# Binder design against a cytoplasmic protein from Pseudomonadota

Target sequence (possibly one domain of the protein): MAEDRNQDPQMDAEGLYQEDNFTDRRVGAIRRLSPVRADGSADPGRPVLFIGQAEIMTNMGPVPINFEIEGQTLADAVIGFAPAAQVAIERTVQQIQEMRRQQASQLVVPQGPVPGITGGRGGGKIQMP

Starting minibinder: SLFAAARNEREFEEAFERYRRFVLAELEGSFKDPESRRRVERKLEEQKREELEYLRRKGYIPQ

The predicted pose of the binder on its target:
Amino acid sequence: MAEDRNQDPQMDAEGLYQEDNFTDRRVGAIRRLSPVRADGSADPGRPVLFIGQAEIMTNMGPVPINFEIEGQTLADAVIGFAPAAQVAIERTVQQIQEMRRQQASQLVVPQGPVPGITGGRGGGKIQMP
Amino acid sequence: SLFAAARNEREFEEAFERYRRFVLAELEGSFKDPESRRRVERKLEEQKREELEYLRRKGYIPQ
Repeated sequence: MAEDRNQDPQMDAEGLYQEDNFTDRRVGAIRRLSPVRADGSADPGRPVLFIGQAEIMTNMGPVPINFEIEGQTLADAVIGFAPAAQVAIERTVQQIQEMRRQQASQLVVPQGPVPGITGGRGGGKIQMP
Repeated sequence: SLFAAARNEREFEEAFERYRRFVLAELEGSFKDPESRRRVERKLEEQKREELEYLRRKGYIPQ
């Protein structure tokens, strides 16, 4: 009998996309993933996806970034390119800054063996909580 | 998400590992004790799970 087919690469006919790349040869590129059926016709049951590619300049030179762009058409993706890049960068910077703040504010203060309790407010359960 | 170019979980894992190394390097001088580093590592693992789930939900990475 035939071998297990999971060892041979098998193309997923229901997951096909046509990939297109567009660039202004200045700020970056947009990759469009257009869902298709196995006969090449459009598959309207799956969304079109857009990925932006740009470089940001850092003290250590240019760094490539990739980010999703919302939209249904290439024109949408062109308009949304810069705001989407900025959102992706800002979100990442904010996440890193939050991790840095959590380090700085986490001092362990010895108060005794009971967490945060000094007055028998047991309550939490009693108490506050 | 900065990981949208990943086409599958393997590419996502590779991209996230580069990001993880970058974040830990940026914060290296700020770690006051080993537990501070472990808290950041746990938060990075949480971010990793959330990013992968999001990309799968949006269709950038197959289920």

All structures and outcomes here are computed, and none has been confirmed by experiment.

## 1. Leu27→Met

Would you expect Leu27→Met in the binder to destabilise the complex?

Prediction: Yes, the complex is likely destabilised. Both side chains sit on the binder's first helix and pack against target Met99 and Arg100. With methionine, binder Lys43 gains a hydrogen bond to target Gln102, but binder Phe31 and Val40 lose packing on target Gln103 and Met99, respectively. Branched leucine may support this cluster better than flexible methionine.

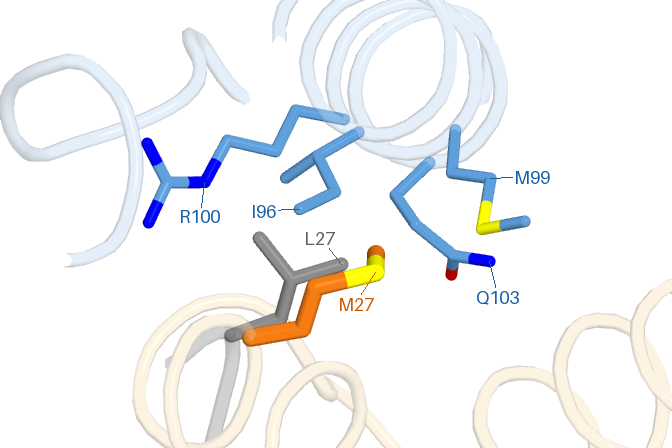
Leu27→Met near target Ile96, Met99, Arg100 and Gln103, with the old side chain gray, the new one orange and target residues blue. Dashes in these pictures mark polar contacts in a single prediction; only those that persist from model to model count as bonds in the text.

## 2. Val40→Phe/Gln47→Leu

In terms of binding, is Val40→Phe/Gln47→Leu an improvement or a regression over the parent sequence, the best design so far?

Prediction: A large regression, with no reliable binding pose. On the binder's second helix, Val40 normally packs against target Met99 and Gln103, while Gln47 hydrogen-bonds to target Gln95. Phenylalanine may be too bulky, and leucine cannot make that bond; their effects are not separated.

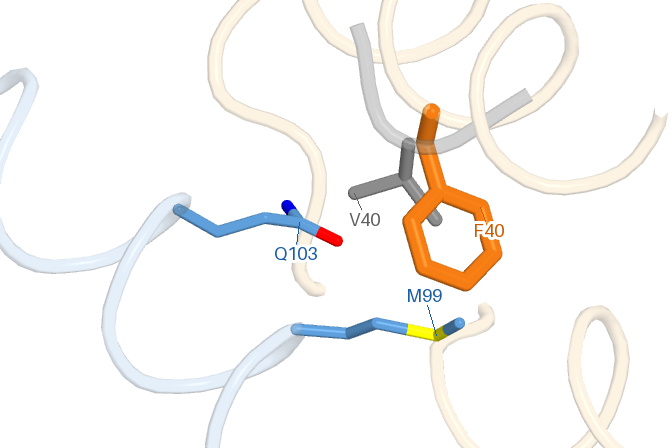
Val40→Phe beside target Met99 and Gln103.

## 3. Phe16→Trp

Would swapping the parent sequence for the Phe16→Trp variant improve our hit against the target?

Prediction: Yes, an improvement, and this becomes the parent sequence. Neither ring makes steady target contact from the first helix. Elsewhere, binder Tyr19 and Val23 gain packing on target Thr92 and Met99, and binder Glu51 forms a salt bridge with target Arg91. Binder Val40 lets go of target Met99, and binder Gln47 loses its hydrogen bond. The larger ring may act indirectly, adjusting how the helices sit.

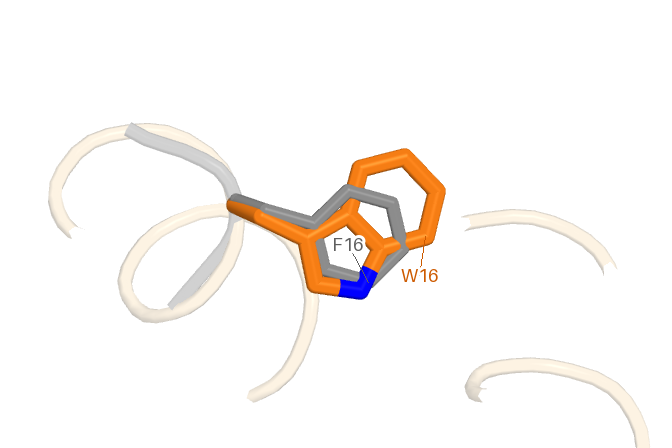
Phe16→Trp, with no target residue close enough to be drawn.

## 4. Ser1→Tyr/Glu51→Met

Would you expect Ser1→Tyr/Glu51→Met to destabilise the complex?

Prediction: Yes, it is likely destabilised. The backbone hydrogen bond from the binder's first residue to target Glu68 disappears, as does the second helix's salt bridge to target Arg91, which uncharged methionine cannot form. Neither new residue holds a steady target contact, and polar contacts gained elsewhere apparently fail to compensate. Either substitution could be responsible.

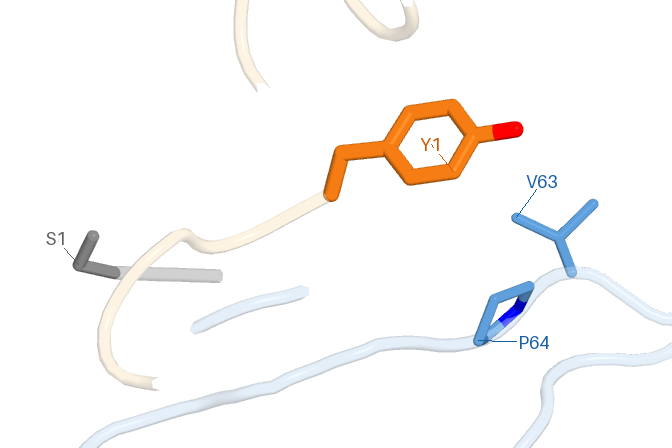
Ser1→Tyr near target Val63 and Pro64, with the old binder laid onto the new pose.

## 5. Tyr54→Trp

For binding, is Tyr54→Trp an improvement or a regression?

Prediction: A regression. Tyr54, on the binder's second helix, both packs against and hydrogen-bonds to target Glu68. Tryptophan keeps only the packing. Although the binder's N-terminal loop gains contacts, the result suggests that tyrosine's hydroxyl suits this carboxylate better than a larger ring does.

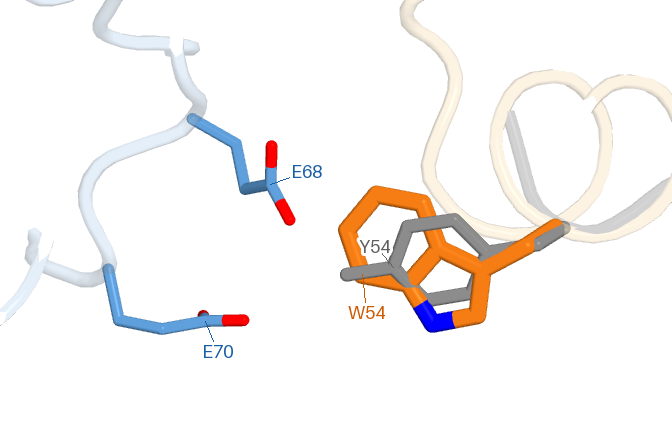
Tyr54→Trp beside target Glu68 and Glu70.

## 6. Ala4→Leu/Val40→Phe

Would adopting Ala4→Leu/Val40→Phe improve our hit?

Prediction: No, a major setback, and the binder cannot be placed with confidence. In the parent sequence, Ala4 in the N-terminal loop lies against target Phe67 and Glu68, and Val40 against target Gln103. Both substitutions add bulk where space may be tight. Phe40 has now appeared in two severe losses, but never alone.

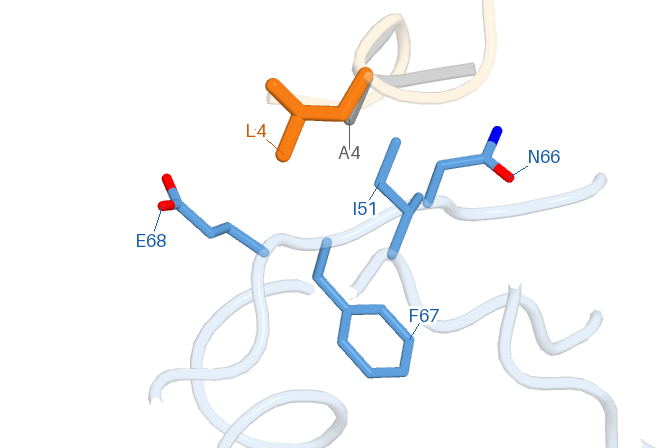
Ala4→Leu beside target Ile51, Asn66, Phe67 and Glu68.

## 7. Phe22→Glu/Ser30→Gly

Would you expect Phe22→Glu/Ser30→Gly to destabilise the complex?

Prediction: No, it is likely stabilised, and both substitutions join Trp16 in the parent sequence. On the first helix, Phe22 only grazes target Ile96 and glutamate makes no steady contact; serine and glycine at 30 both just brush target Gln103.

The gains lie elsewhere: binder Glu26 forms a salt bridge with target Arg100, binder Leu27's backbone hydrogen-bonds to target Gln103, and binder Leu2 packs on target Ile65. Packing on target Thr92, Ile96 and Gln106 recedes. Glycine may let the helix end settle closer, but neither substitution can be credited alone.

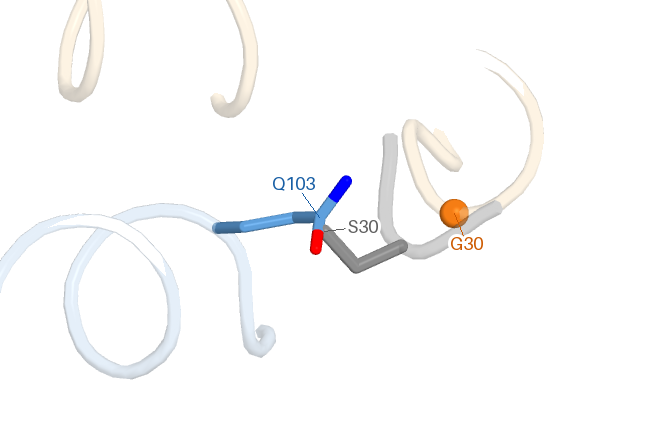
Ser30→Gly beside target Gln103.

## 8. Tyr19→Glu

Is Tyr19→Glu an improvement or a regression in binding?

Prediction: A large regression, leaving the pose uncertain. From the first helix, binder Tyr19 only skims target Thr92, Gln95 and Ile96, so its contacts hardly explain the loss. The ring may shelter this partly nonpolar surface or support the binder's fold, roles that a charged glutamate would fill poorly.

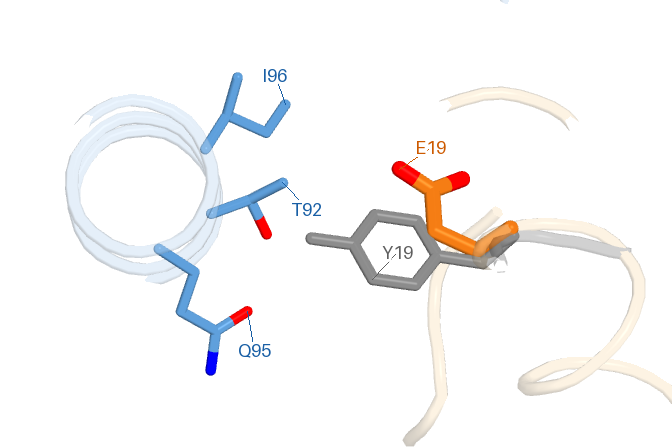
Tyr19→Glu near target Thr92, Gln95 and Ile96, with the variant laid onto the earlier pose.

## 9. Gly30→Leu

Would switching to Gly30→Leu improve our hit?

Prediction: No, a major setback. Where glycine just brushes target Gln103, leucine packs on target Arg100, Gln103 and Pro110. However, the pose shifts: binder Val23 leaves target Met99, and binder Leu27 loses its packing and hydrogen bond with target Gln103. A bulky residue here seems to win contacts by displacing more useful ones.

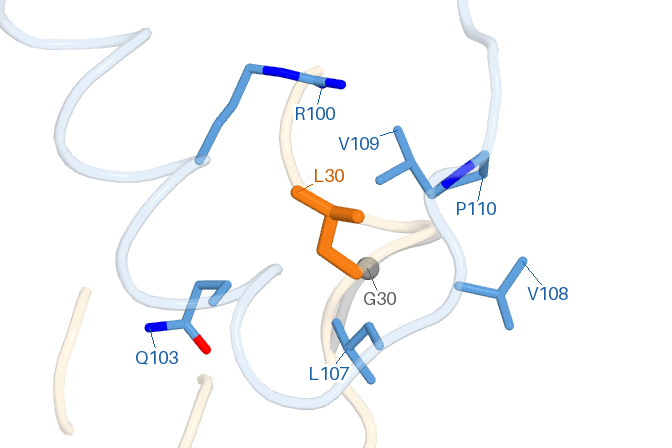
Gly30→Leu near target Arg100, Gln103 and Leu107 to Pro110, with the old binder laid onto the new pose.

## 10. Leu27→Asn/Glu35→Asp

Would you expect Leu27→Asn/Glu35→Asp to destabilise the complex?

Prediction: Yes, likely severely, and no dependable pose emerges. Binder Leu27 normally packs on target Met99, Arg100 and Gln103, whereas binder Glu35, on the second helix, has no steady partner. Replacing leucine's nonpolar surface with a short amide is the likelier cause, though it is not isolated.

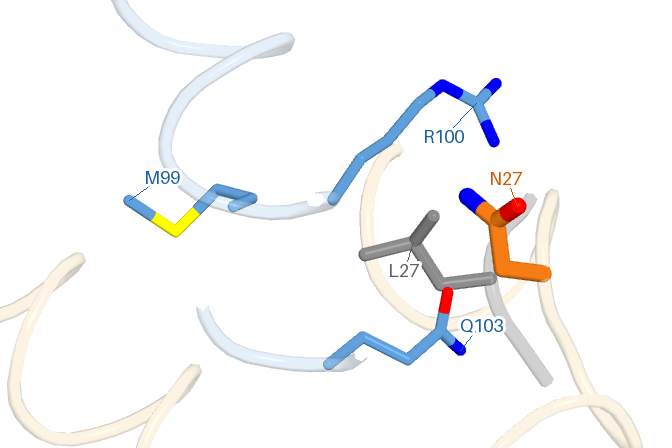
Leu27→Asn near target Met99, Arg100 and Gln103, with the variant laid onto the earlier pose.

## 11. Glu26→Asp

In terms of binding, is Glu26→Asp an improvement or a regression?

Prediction: Neither; it performs on par, and the parent sequence stays. Aspartate keeps the charge on the first helix but is one carbon shorter, and the salt bridge to target Arg100 lapses. That bridge appears to contribute little, perhaps because water competes for it.

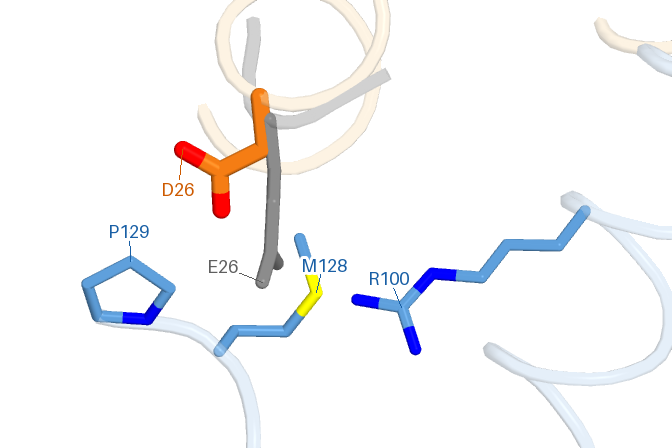
Glu26→Asp near target Arg100, Met128 and Pro129.

## 12. Arg39→Val/Tyr60→Lys

Would taking up Arg39→Val/Tyr60→Lys improve our hit?

Prediction: No, a major setback, without a trustworthy pose. Binder Arg39, on the second helix, normally hydrogen-bonds to the backbone of target Gln102. Binder Tyr60, in the C-terminal loop, packs on target Leu49, Phe50, Ile51 and Glu68 and hydrogen-bonds to Phe50's backbone. Valine's side chain cannot hydrogen-bond and lysine lacks a flat ring, so both may contribute.

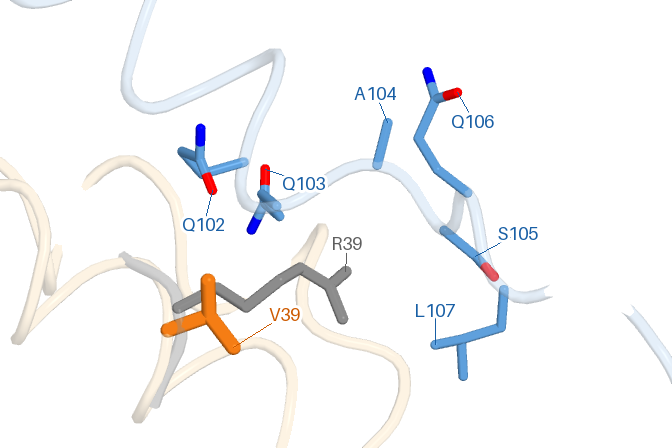
Arg39→Val near target Gln102 to Leu107, with the variant laid onto the earlier pose.

## 13. Gly59→Asp

Would you expect Gly59→Asp to destabilise the complex?

Prediction: No, stability likely stays about the same. In the binder's C-terminal loop, glycine lightly touches target Tyr17 and Leu49, while aspartate packs on Leu49. A carboxylate probably gains little from that nonpolar partner, and the parent sequence keeps glycine.

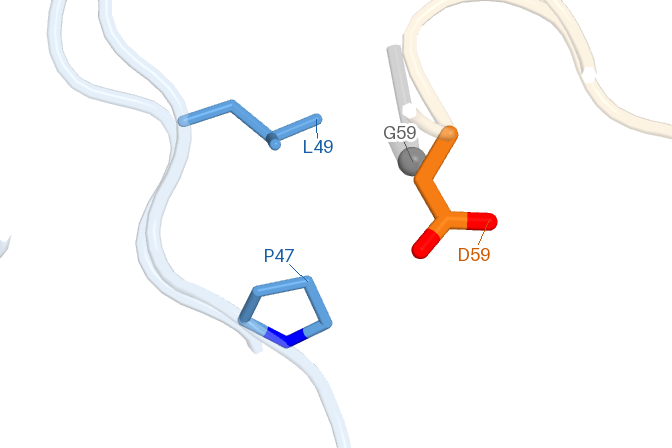
Gly59→Asp beside target Pro47 and Leu49.

## 14. Glu35→Met

For binding, is Glu35→Met an improvement or a regression?

Prediction: Neither; it performs on par and is not carried forward. Neither side chain holds a steady target contact, and binder Ser36 loses its packing on target Gln103 at no apparent cost. The charge at position 35 seems dispensable.

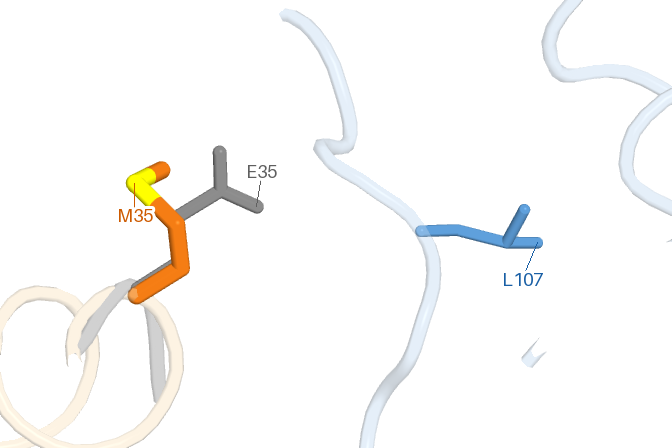
Glu35→Met near target Leu107.

## 15. Leu2→Asn

Would moving to Leu2→Asn improve our hit?

Prediction: No, a setback. Leu2, in the binder's N-terminal loop, packs on target Ile65, Ala88 and Thr92. Asparagine trades this for hydrogen bonds to the backbone of target Asn66, while binder Glu51 loses its bond to target Gln95 and binder Tyr60 its packing on target Phe50. Covering the largely nonpolar patch seems worth more than the new bonds.

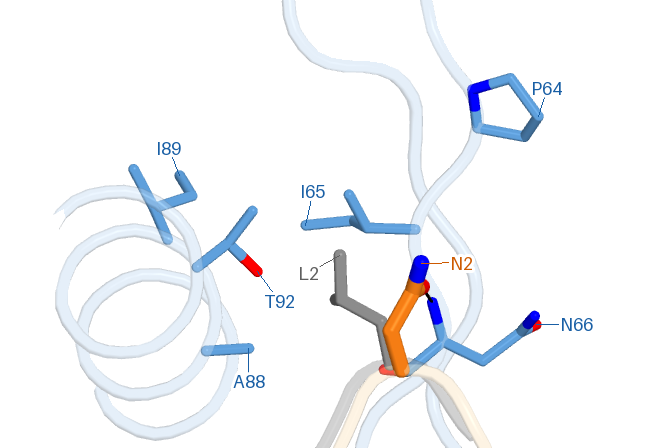
Leu2→Asn near target Pro64, Ile65, Asn66, Ala88, Ile89 and Thr92.

## 16. Glu26→Asp/Tyr60→Arg

Would you expect Glu26→Asp/Tyr60→Arg to destabilise the complex?

Prediction: Yes, likely by a wide margin. Binder Asp26 keeps the salt bridge to target Arg100 this time. Binder Arg60 still packs on target Leu49 and Glu68, but loses target Phe50 and Ile51, including the hydrogen bond. Since Glu26→Asp alone is neutral, Tyr60→Arg is the probable cause: this strand surface appears to prefer an aromatic ring to a flexible charged chain.

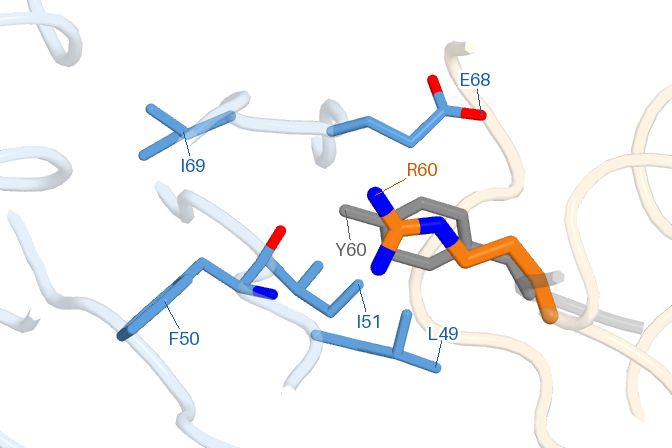
Tyr60→Arg beside target Leu49, Phe50, Ile51, Glu68 and Ile69.

## 17. Ala4→Asn/Val40→Ile

Is Ala4→Asn/Val40→Ile an improvement or a regression in binding?

Prediction: A large regression, with no well-defined pose. In the parent sequence, Ala4 rests on target Phe67 and Glu68, and Val40 on target Met99, Gln102 and Gln103. Even modest enlargement may crowd these sites, although which one matters remains unresolved.

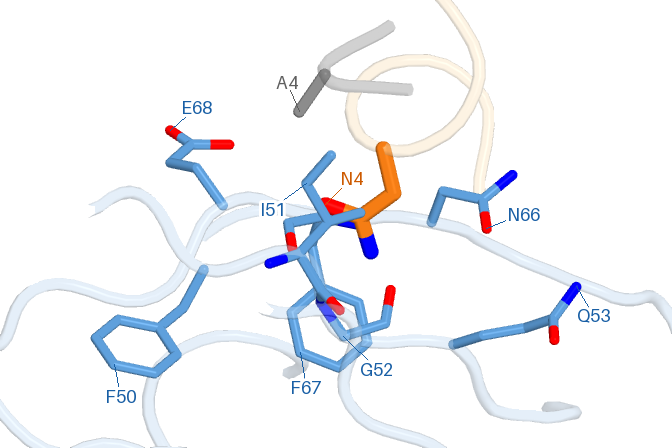
Ala4→Asn near target Phe50 to Gln53 and Asn66 to Glu68, with the variant laid onto the earlier pose.

## 18. Glu51→Thr

Would swapping in Glu51→Thr improve our hit?

Prediction: No, a major setback, and the binder's placement becomes unreliable. Binder Glu51 hydrogen-bonds to target Gln95 in the parent sequence, and threonine is probably too short to reach. The earlier Met51 variant suffers less despite also lacking a contact here, so threonine's poorer fit in a helix may add to the loss.

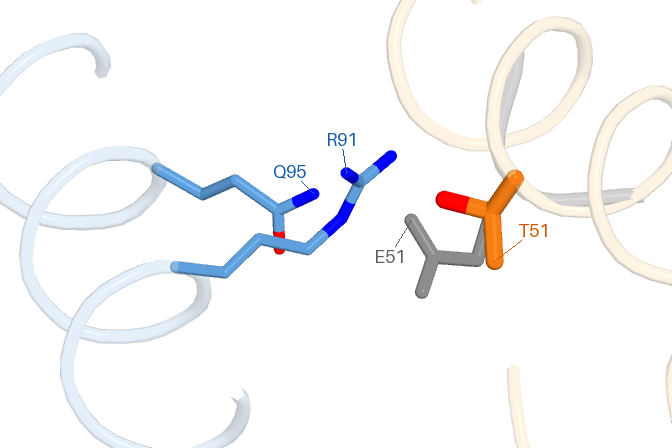
Glu51→Thr near target Arg91 and Gln95, with the variant laid onto the earlier pose.

## 19. Leu27→Asp/Gly59→Val

Would you expect Leu27→Asp/Gly59→Val to destabilise the complex?

Prediction: Yes, likely severely, with no convincing pose. Aspartate puts a charge where binder Leu27 packs on target Met99, Arg100 and Gln103. Valine may also strain the loop where binder Gly59 skims target Tyr17 and Leu49. The two effects cannot be separated.

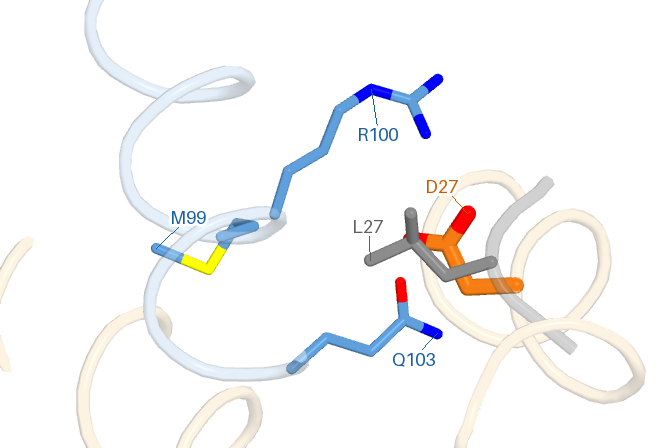
Leu27→Asp near target Met99, Arg100 and Gln103, with the variant laid onto the earlier pose.

## What this target wants from a binder

The best design is variant 7, carrying Phe16→Trp/Phe22→Glu/Ser30→Gly. It is predicted to bind far better than the starting design, with a confidently modelled interface.

Final sequence: SLFAAARNEREFEEAWERYRREVLAELEGGFKDPESRRRVERKLEEQKREELEYLRRKGYIPQ

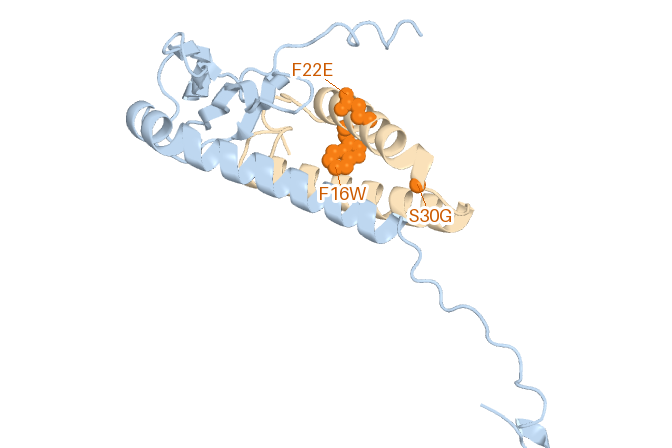
The final complex, with the target pale blue, the binder pale orange and side chains that differ from the start as orange spheres.

Against the target helix around Met99 and Gln103, the predictions favor compact nonpolar packing from binder Leu27 and Val40, with a very small residue at binder position 30. Nearby, they favor keeping binder Tyr19, and a long polar side chain at binder position 51 to reach target Gln95 or Arg91.

Along the target's strands, they favor binder Leu2 on Ile65, a small binder Ala4 against Phe67 and Glu68, binder Tyr54 hydrogen-bonding to Glu68, and binder Tyr60 covering Leu49 to Ile51. Binder positions 26, 35 and 59 each tolerate the single substitution tried there alone.

The predictions argue against polar or charged replacements at binder positions 2, 19, 27 and 60, threonine at 51, and extra bulk at 4, 30 and 40, though the evidence for 4 and 40, and for polarity at 27, comes only from paired substitutions. Both predicted improvements arise at positions with little direct target contact, so residues that shape how the binder sits deserve attention too.